Interviewer: The target is a bacterial glutaredoxin family protein: MTGSPHITFVTRDRCSICEDLHERVLAHTKRLGIDVVTVDVDTDPALLERYGHTVPVLLRADGTVLAAGRVSTPSLLVALVAAKRSNR

The starting minibinder is: QNLTGDELLNRAEYYLNNGKGISEEDRDLIRRFFRLVELVEKGPDEFVDELEEIIDKAVRLVRKAMAAEEAQ

The two are predicted to dock like this:
Amino acid sequence: MTGSPHITFVTRDRCSICEDLHERVLAHTKRLGIDVVTVDVDTDPALLERYGHTVPVLLRADGTVLAAGRVSTPSLLVALVAAKRSNR
Amino acid sequence: QNLTGDELLNRAEYYLNNGKGISEEDRDLIRRFFRLVELVEKGPDEFVDELEEIIDKAVRLVRKAMAAEEAQ
């Protein structure tokens, strides 16, 4: 619960690769018990500046990039499991 | 500490196929890591715990191999 990793999915409306990745993120975070927060890049000027050209972006709680752009499901699974392992 | 999923998979594959000084035990660990990723992607949830257990070992192995290669 409170000890579970928290990740942020930075996305955009009308973005097919964002929608595809978001569906897979939701499915696999549920399987792994990972809390995910979704943020629209266009609602936050700082996020837009940093990620407006790279969405979709998946971020650790500390802000490091786990995945960006077109992401294969194997790569996504590895990134999510690694994020869940908080012993770093 | 900054290995993405793609980076871990790509480096693990590289060391499996091209790694000098990697033991057969380490190669077996990488092979099992890849099989578990495939199983979790396509199969039921029963392999999720195994993937979670092996991933730290795979990360440590890849980092060890990277450090050894840089020391050359």

All structures and binding changes here are computed predictions, not observations.

The first step edits the binder with Thr4Ser, Asp6Ala and Leu9Ala. Does that help or hurt?

Designer: It hurts predicted binding, so the starting design remains our template, the best so far. In the binder's first helix, Leu9 rests against target Pro74, Ser75 and Val78, and Asp6 hydrogen-bonds to that serine. The alanines only graze it, while loop residue 4 loses its faint contact. Lost packing and bonding could both matter.

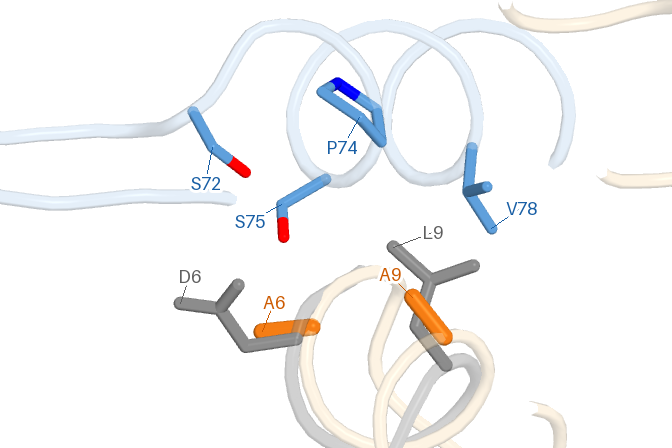
Leu9Ala and Asp6Ala beside target Pro74, Ser75 and Val78, with old side chains gray, new ones orange and target residues blue. Here and below, any dashes link polar atoms that lie close in one sampled model; some don't hold up in repeat predictions, and the text doesn't count them.

Interviewer: How should Leu3Phe rank against the template?

Designer: Above it in predicted binding, so it becomes the template. Leu3, in the binder's opening loop, only brushes target Arg60. Phe3 makes a backbone hydrogen bond there, and binder Gly5 gains a backbone-to-backbone bond with target Leu66. The ring may help by repositioning the loop.

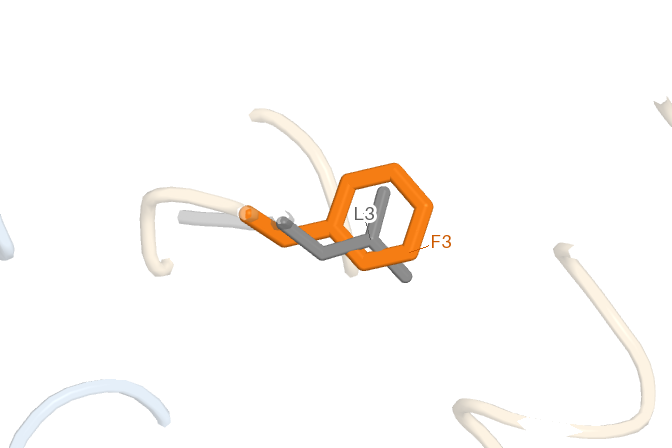
Leu3Phe, with no target residue near enough to draw.

Interviewer: True or false: Thr4Ser with Gly5Pro changes binding very little.

Designer: False; predicted binding deteriorates. Ser4 lacks threonine's methyl group and loses the packing against target Leu66. Proline, at the start of helix 1, meets target Ser75, Val78 and Ala79, but has no amide hydrogen to donate, and the backbone bond to Leu66 disappears. Backbone bonds to target Arg60 and Ser75 go too.

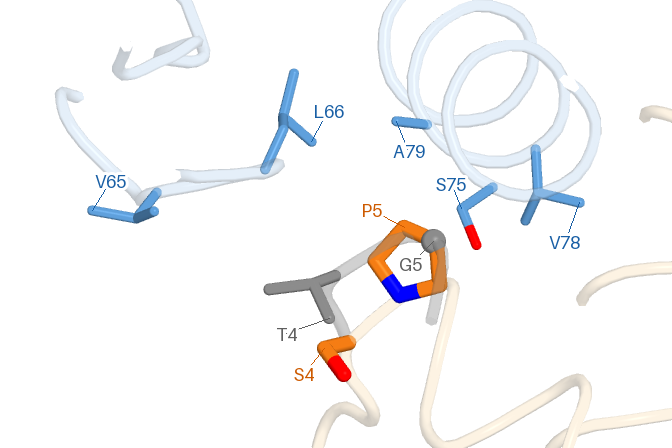
Gly5Pro and Thr4Ser near target Val65, Leu66, Ser75, Val78 and Ala79.

Interviewer: Does Gly5Pro with Asp6Ala help or hurt?

Designer: Neither, in the prediction, and the template stays. Proline again trades the bond to target Leu66 for packing, while Ala6 gives up hydrogen bonding to target Ser75. Compared with the previous step, either keeping binder Thr4 or introducing Ala6 could explain the difference.

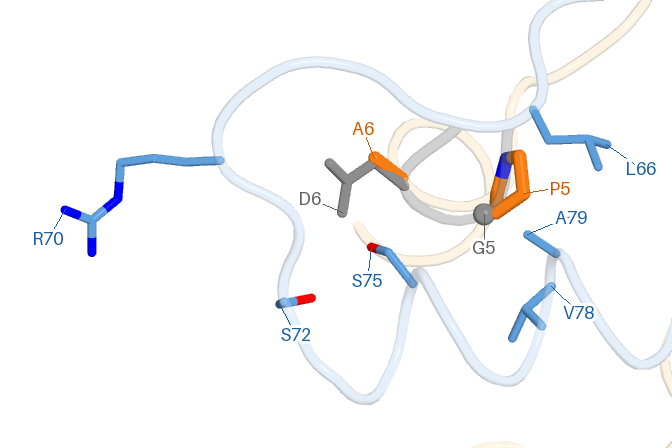
Gly5Pro and Asp6Ala near target Leu66, Ser75, Val78 and Ala79.

Interviewer: Where does the combination of Phe3Leu, Thr4Ser and Gly5Pro rank?

Designer: Below the template in modelled binding. Binder positions 3 and 4 let go of target Arg60 and Leu66, and position 5 loses its backbone bond. Proline's new packing apparently cannot make up for a detached loop.

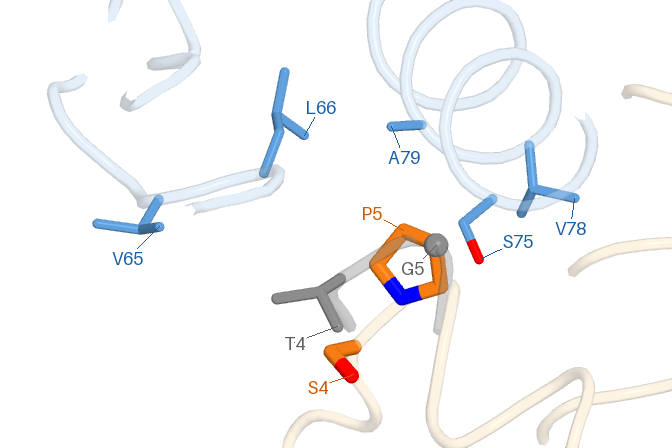
Gly5Pro and Thr4Ser with target Val65, Leu66, Ser75, Val78 and Ala79.

Interviewer: True or false: Val40Arg with Gly43Ala makes little difference.

Designer: False; predicted binding deteriorates sharply. In the template, Val40 on helix 2 lies against target Leu77, and both it and loop residue Gly43 make backbone hydrogen bonds with target Arg31. The variant cannot be placed reliably. A long, positive side chain near that arginine is a plausible problem, as is restricting the glycine turn.

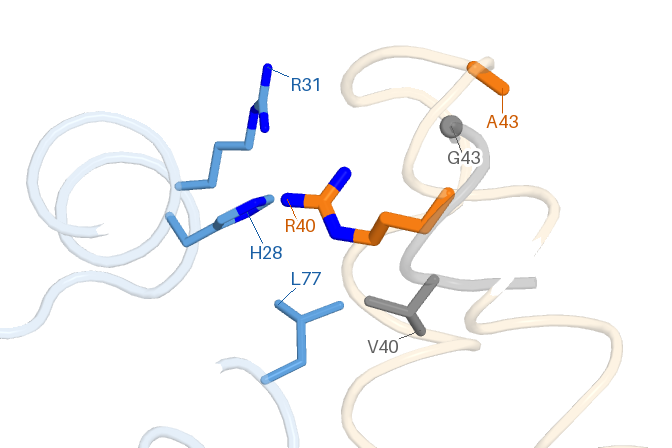
Val40Arg and Gly43Ala near target His28, Arg31 and Leu77.

Interviewer: Do Gly5Pro, Leu9Ala and Glu41Ile together help or hurt?

Designer: They hurt predicted binding badly, leaving no trustworthy bound arrangement. The template's Glu41, on helix 2, lies along target Thr73, Pro74 and Leu77, and its Leu9 also covers Pro74. Altering both may undermine that patch, but no single edit can be blamed.

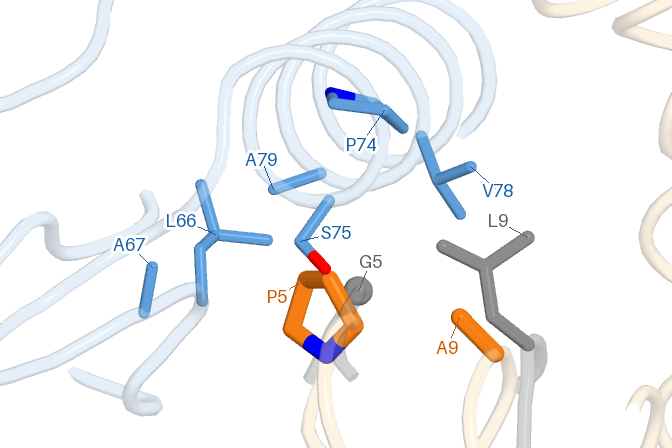
Gly5Pro and Leu9Ala near target Leu66, Pro74, Ser75 and Val78.

Interviewer: How does Phe33Tyr with Glu41Ile rank?

Designer: Far below the template in predicted binding. On binder helix 2, Tyr33 keeps phenylalanine's contact with target Val78, while Ile41 retains target Pro74 and Leu77 but loses Thr73. The backbone bond to target Leu66 also goes. The added hydroxyl may be costly to bury, or branched isoleucine may fit less well than flexible glutamate.

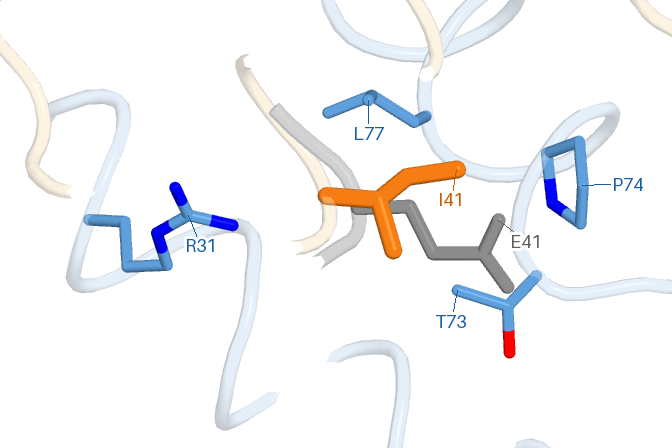
Glu41Ile beside target Arg31, Thr73, Pro74 and Leu77.

Interviewer: True or false: Thr4Ser, Gly5Pro and Asn18His leave binding much the same.

Designer: False; computed binding weakens. Binder position 18, in helix 1, makes no lasting target contact as either residue. The other edits repeat their earlier exchange, releasing target Leu66 while proline settles against Ser75, Val78 and Ala79, so that pair is the likelier cause.

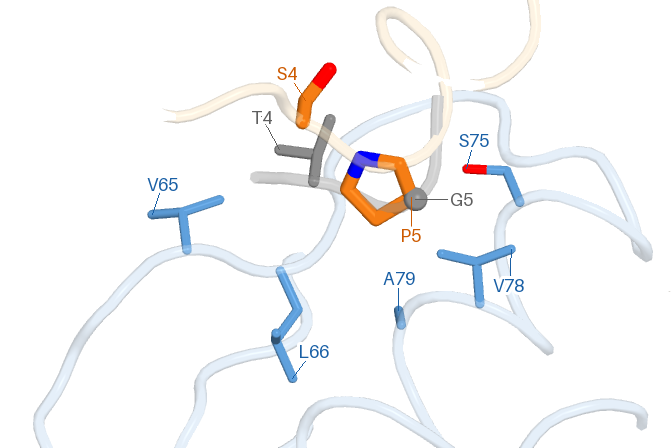
Gly5Pro and Thr4Ser alongside target Val65, Leu66, Ser75, Val78 and Ala79.

Interviewer: Do Leu51Tyr, Glu52Arg and Ile55Val help or hurt?

Designer: They hurt greatly, by prediction. These helix 3 positions gather around target Val81 in the template, where Glu52 also forms a salt bridge with target Lys84, and Ile55 reaches target Val78 and Ala82. The variant has no dependable placement. Reversing a charge beside target Lys84 and Arg85 may cause repulsion, and resizing the hydrophobic residues may spoil their fit.

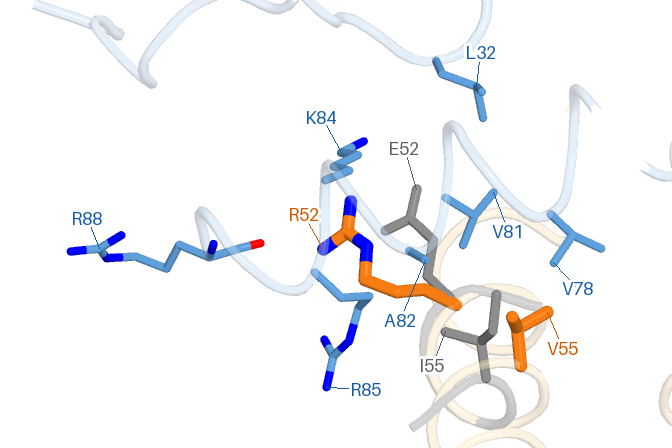
Glu52Arg and Ile55Val, laid onto the earlier design's pose, near target Val78, Val81, Lys84 and Arg85.

Interviewer: How should Asp6Ala with Pro44Gly rank?

Designer: Above the template in predicted binding, and both edits join Phe3 in the new one. The contacts don't explain it. Ala6 loses hydrogen bonding to target Ser75, binder loop position 44 only skims target Arg31 before and after, and other contacts are lost.

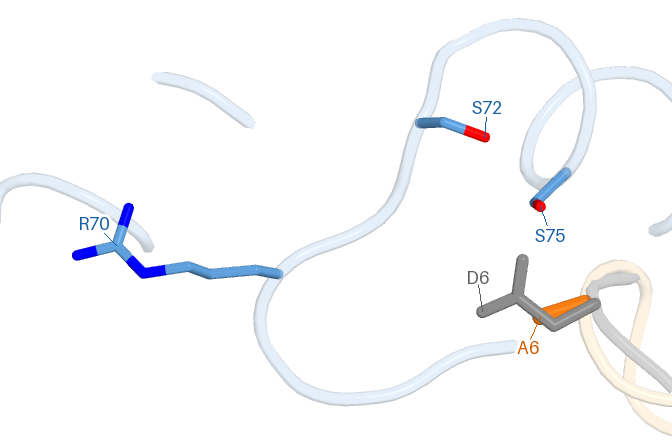
Asp6Ala near target Arg70, Ser72 and Ser75.

Interviewer: True or false: Phe33Leu, Lys42Glu and Gly43Ala have little effect.

Designer: False; expected binding falls steeply. Leu33 no longer reaches target Val78 as the ring does, and binder Val37 loses it too. Binder position 42 stays off the target and 43 remains marginal. Uncovering that valine is a plausible cause, though the other edits could alter the binder's shape.

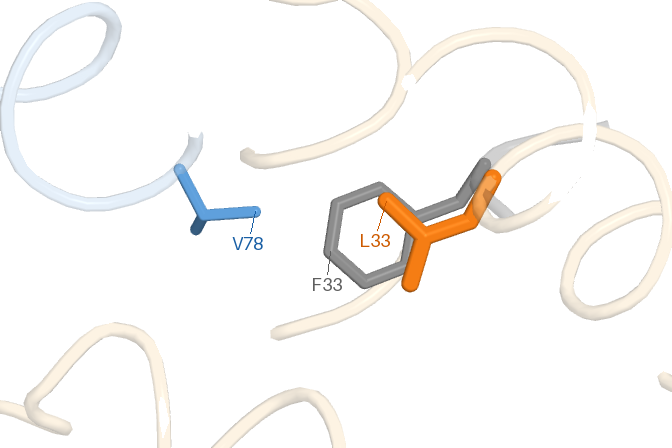
Phe33Leu beside target Val78.

Interviewer: Does Glu52Met help or hurt?

Designer: Neither, as modelled, so it isn't kept. In this template Glu52 simply leans on target Val81. Methionine extends that contact to target Lys84 and Arg85 without benefit, suggesting that neither negative charge nor extra packing is decisive here.

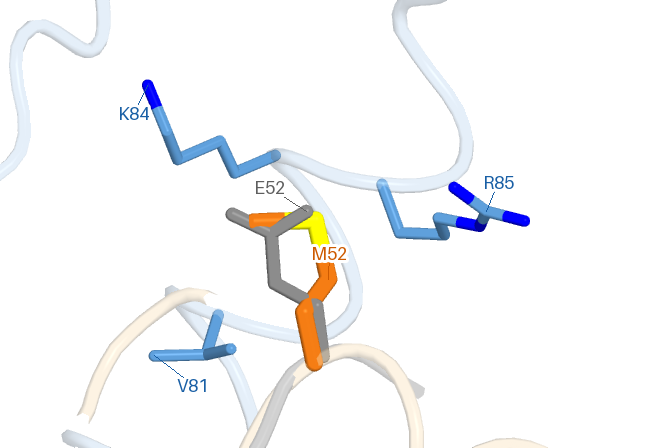
Glu52Met beside target Val81, Lys84 and Arg85.

Interviewer: Where does Gly5Pro alone rank?

Designer: Level with the template in predicted binding, so nothing is carried forward. Gly5 now only brushes target Leu66, Ser75, Val78 and Ala79, with no backbone bond to lose. Proline fits snugly against them, but binder Thr4 and Val37 lose packing, which may cancel the gain.

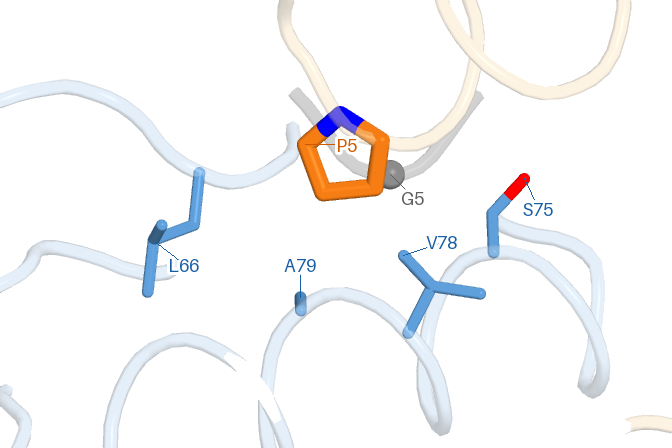
Gly5Pro among target Leu66, Ser75, Val78 and Ala79.

Interviewer: True or false: Val40Ser with Glu41Arg changes binding very little.

Designer: False; predicted binding is far weaker. The backbone bond to target Arg31 survives, as does contact with Thr73 and Pro74, but both binder positions lose target Leu77. Small, polar serine probably covers that leucine poorly, and the new arginine may be repelled by target Arg31.

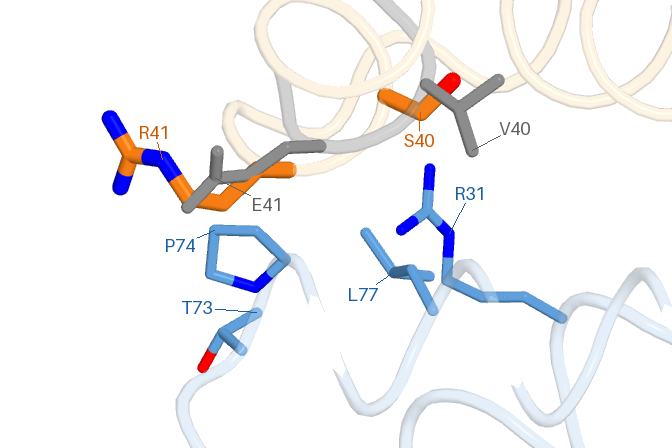
Glu41Arg and Val40Ser near target Arg31, Thr73, Pro74 and Leu77.

Interviewer: Does Ala6Ser with Leu9Ala help or hurt?

Designer: It hurts modelled binding severely. Ser6, like alanine, hardly meets target Ser75. Shortening binder Leu9 removes its packing against target Pro74, Ser75 and Val78, and binder Thr4 loses target Val65 and Leu66. Nothing appears to replace the lost contact.

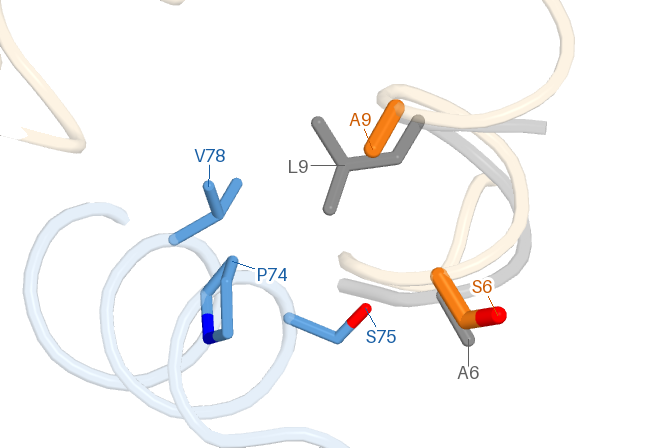
Leu9Ala and Ala6Ser near target Pro74, Ser75 and Val78.

Interviewer: How should Gly5Pro, Leu9Ala and Glu52Ser together rank?

Designer: Above the template in predicted binding, and all are kept. Leu9's packing goes again, but Pro5 now sits against target Leu66, Ala79 and Ala82. Binder Ala6 gains backbone hydrogen bonds with target Leu66 and Ser75, plus contact with Ala67. Binder position 52 shifts from target Val81 to Arg85. Perhaps proline and the smaller residue 9 let helix 1 reseat. That pair fares badly alongside Glu41Ile on an earlier template, so context seems to matter.

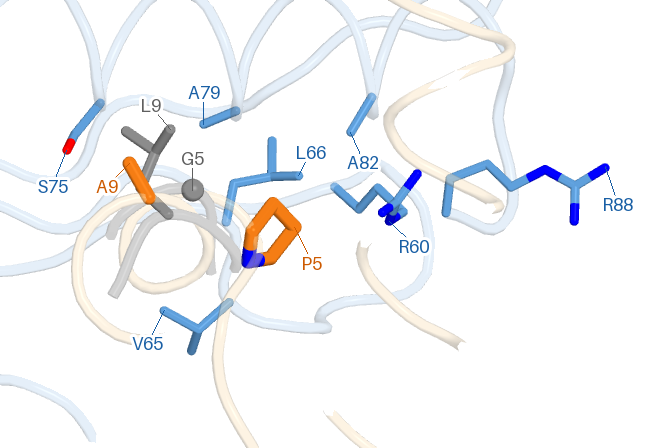
Gly5Pro and Leu9Ala near target Leu66, Ser75, Ala79 and Ala82.

Interviewer: Which design is best overall?

Designer: This one, carrying Leu3Phe, Gly5Pro, Asp6Ala, Leu9Ala, Pro44Gly and Glu52Ser. It is predicted to bind far better than the start, with a confidently modelled interface: QNFTPAELANRAEYYLNNGKGISEEDRDLIRRFFRLVELVEKGGDEFVDELSEIIDKAVRLVRKAMAAEEAQ

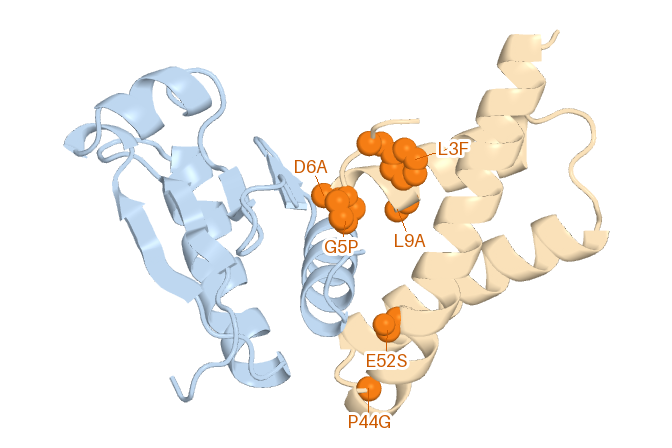
The final complex, with the target pale blue, the binder pale orange and side chains that differ from the start as orange spheres.

Interviewer: What does this target want from a binder?

Designer: The predictions favor hydrophobic cover for the target helix bearing Pro74, Leu77, Val78 and Val81. The binder supplies it through Phe33's ring, the aliphatic Leu8, Val37, Val40, Val48, Leu51 and Ile55, and Glu41's flexible side chain. At the edges, acidic binder residues suit the target's arginines: Asp45 pairs with Arg31, and Asp56 with Arg85 and Arg88.

Near the binder's beginning, they favor Phe3 and Thr4, then compact Pro5 and Ala6, with the backbone bonding to the target strand at Leu66. Binder position 52 tolerates glutamate, methionine or serine.

They argue against shrinking binder Leu9 without compensating contacts, replacing Thr4 or Phe33, putting serine at 40 or isoleucine at 41, and adding arginine at 40, 41 or 52. Those cautions all come from combined edits, so each residue's share remains uncertain.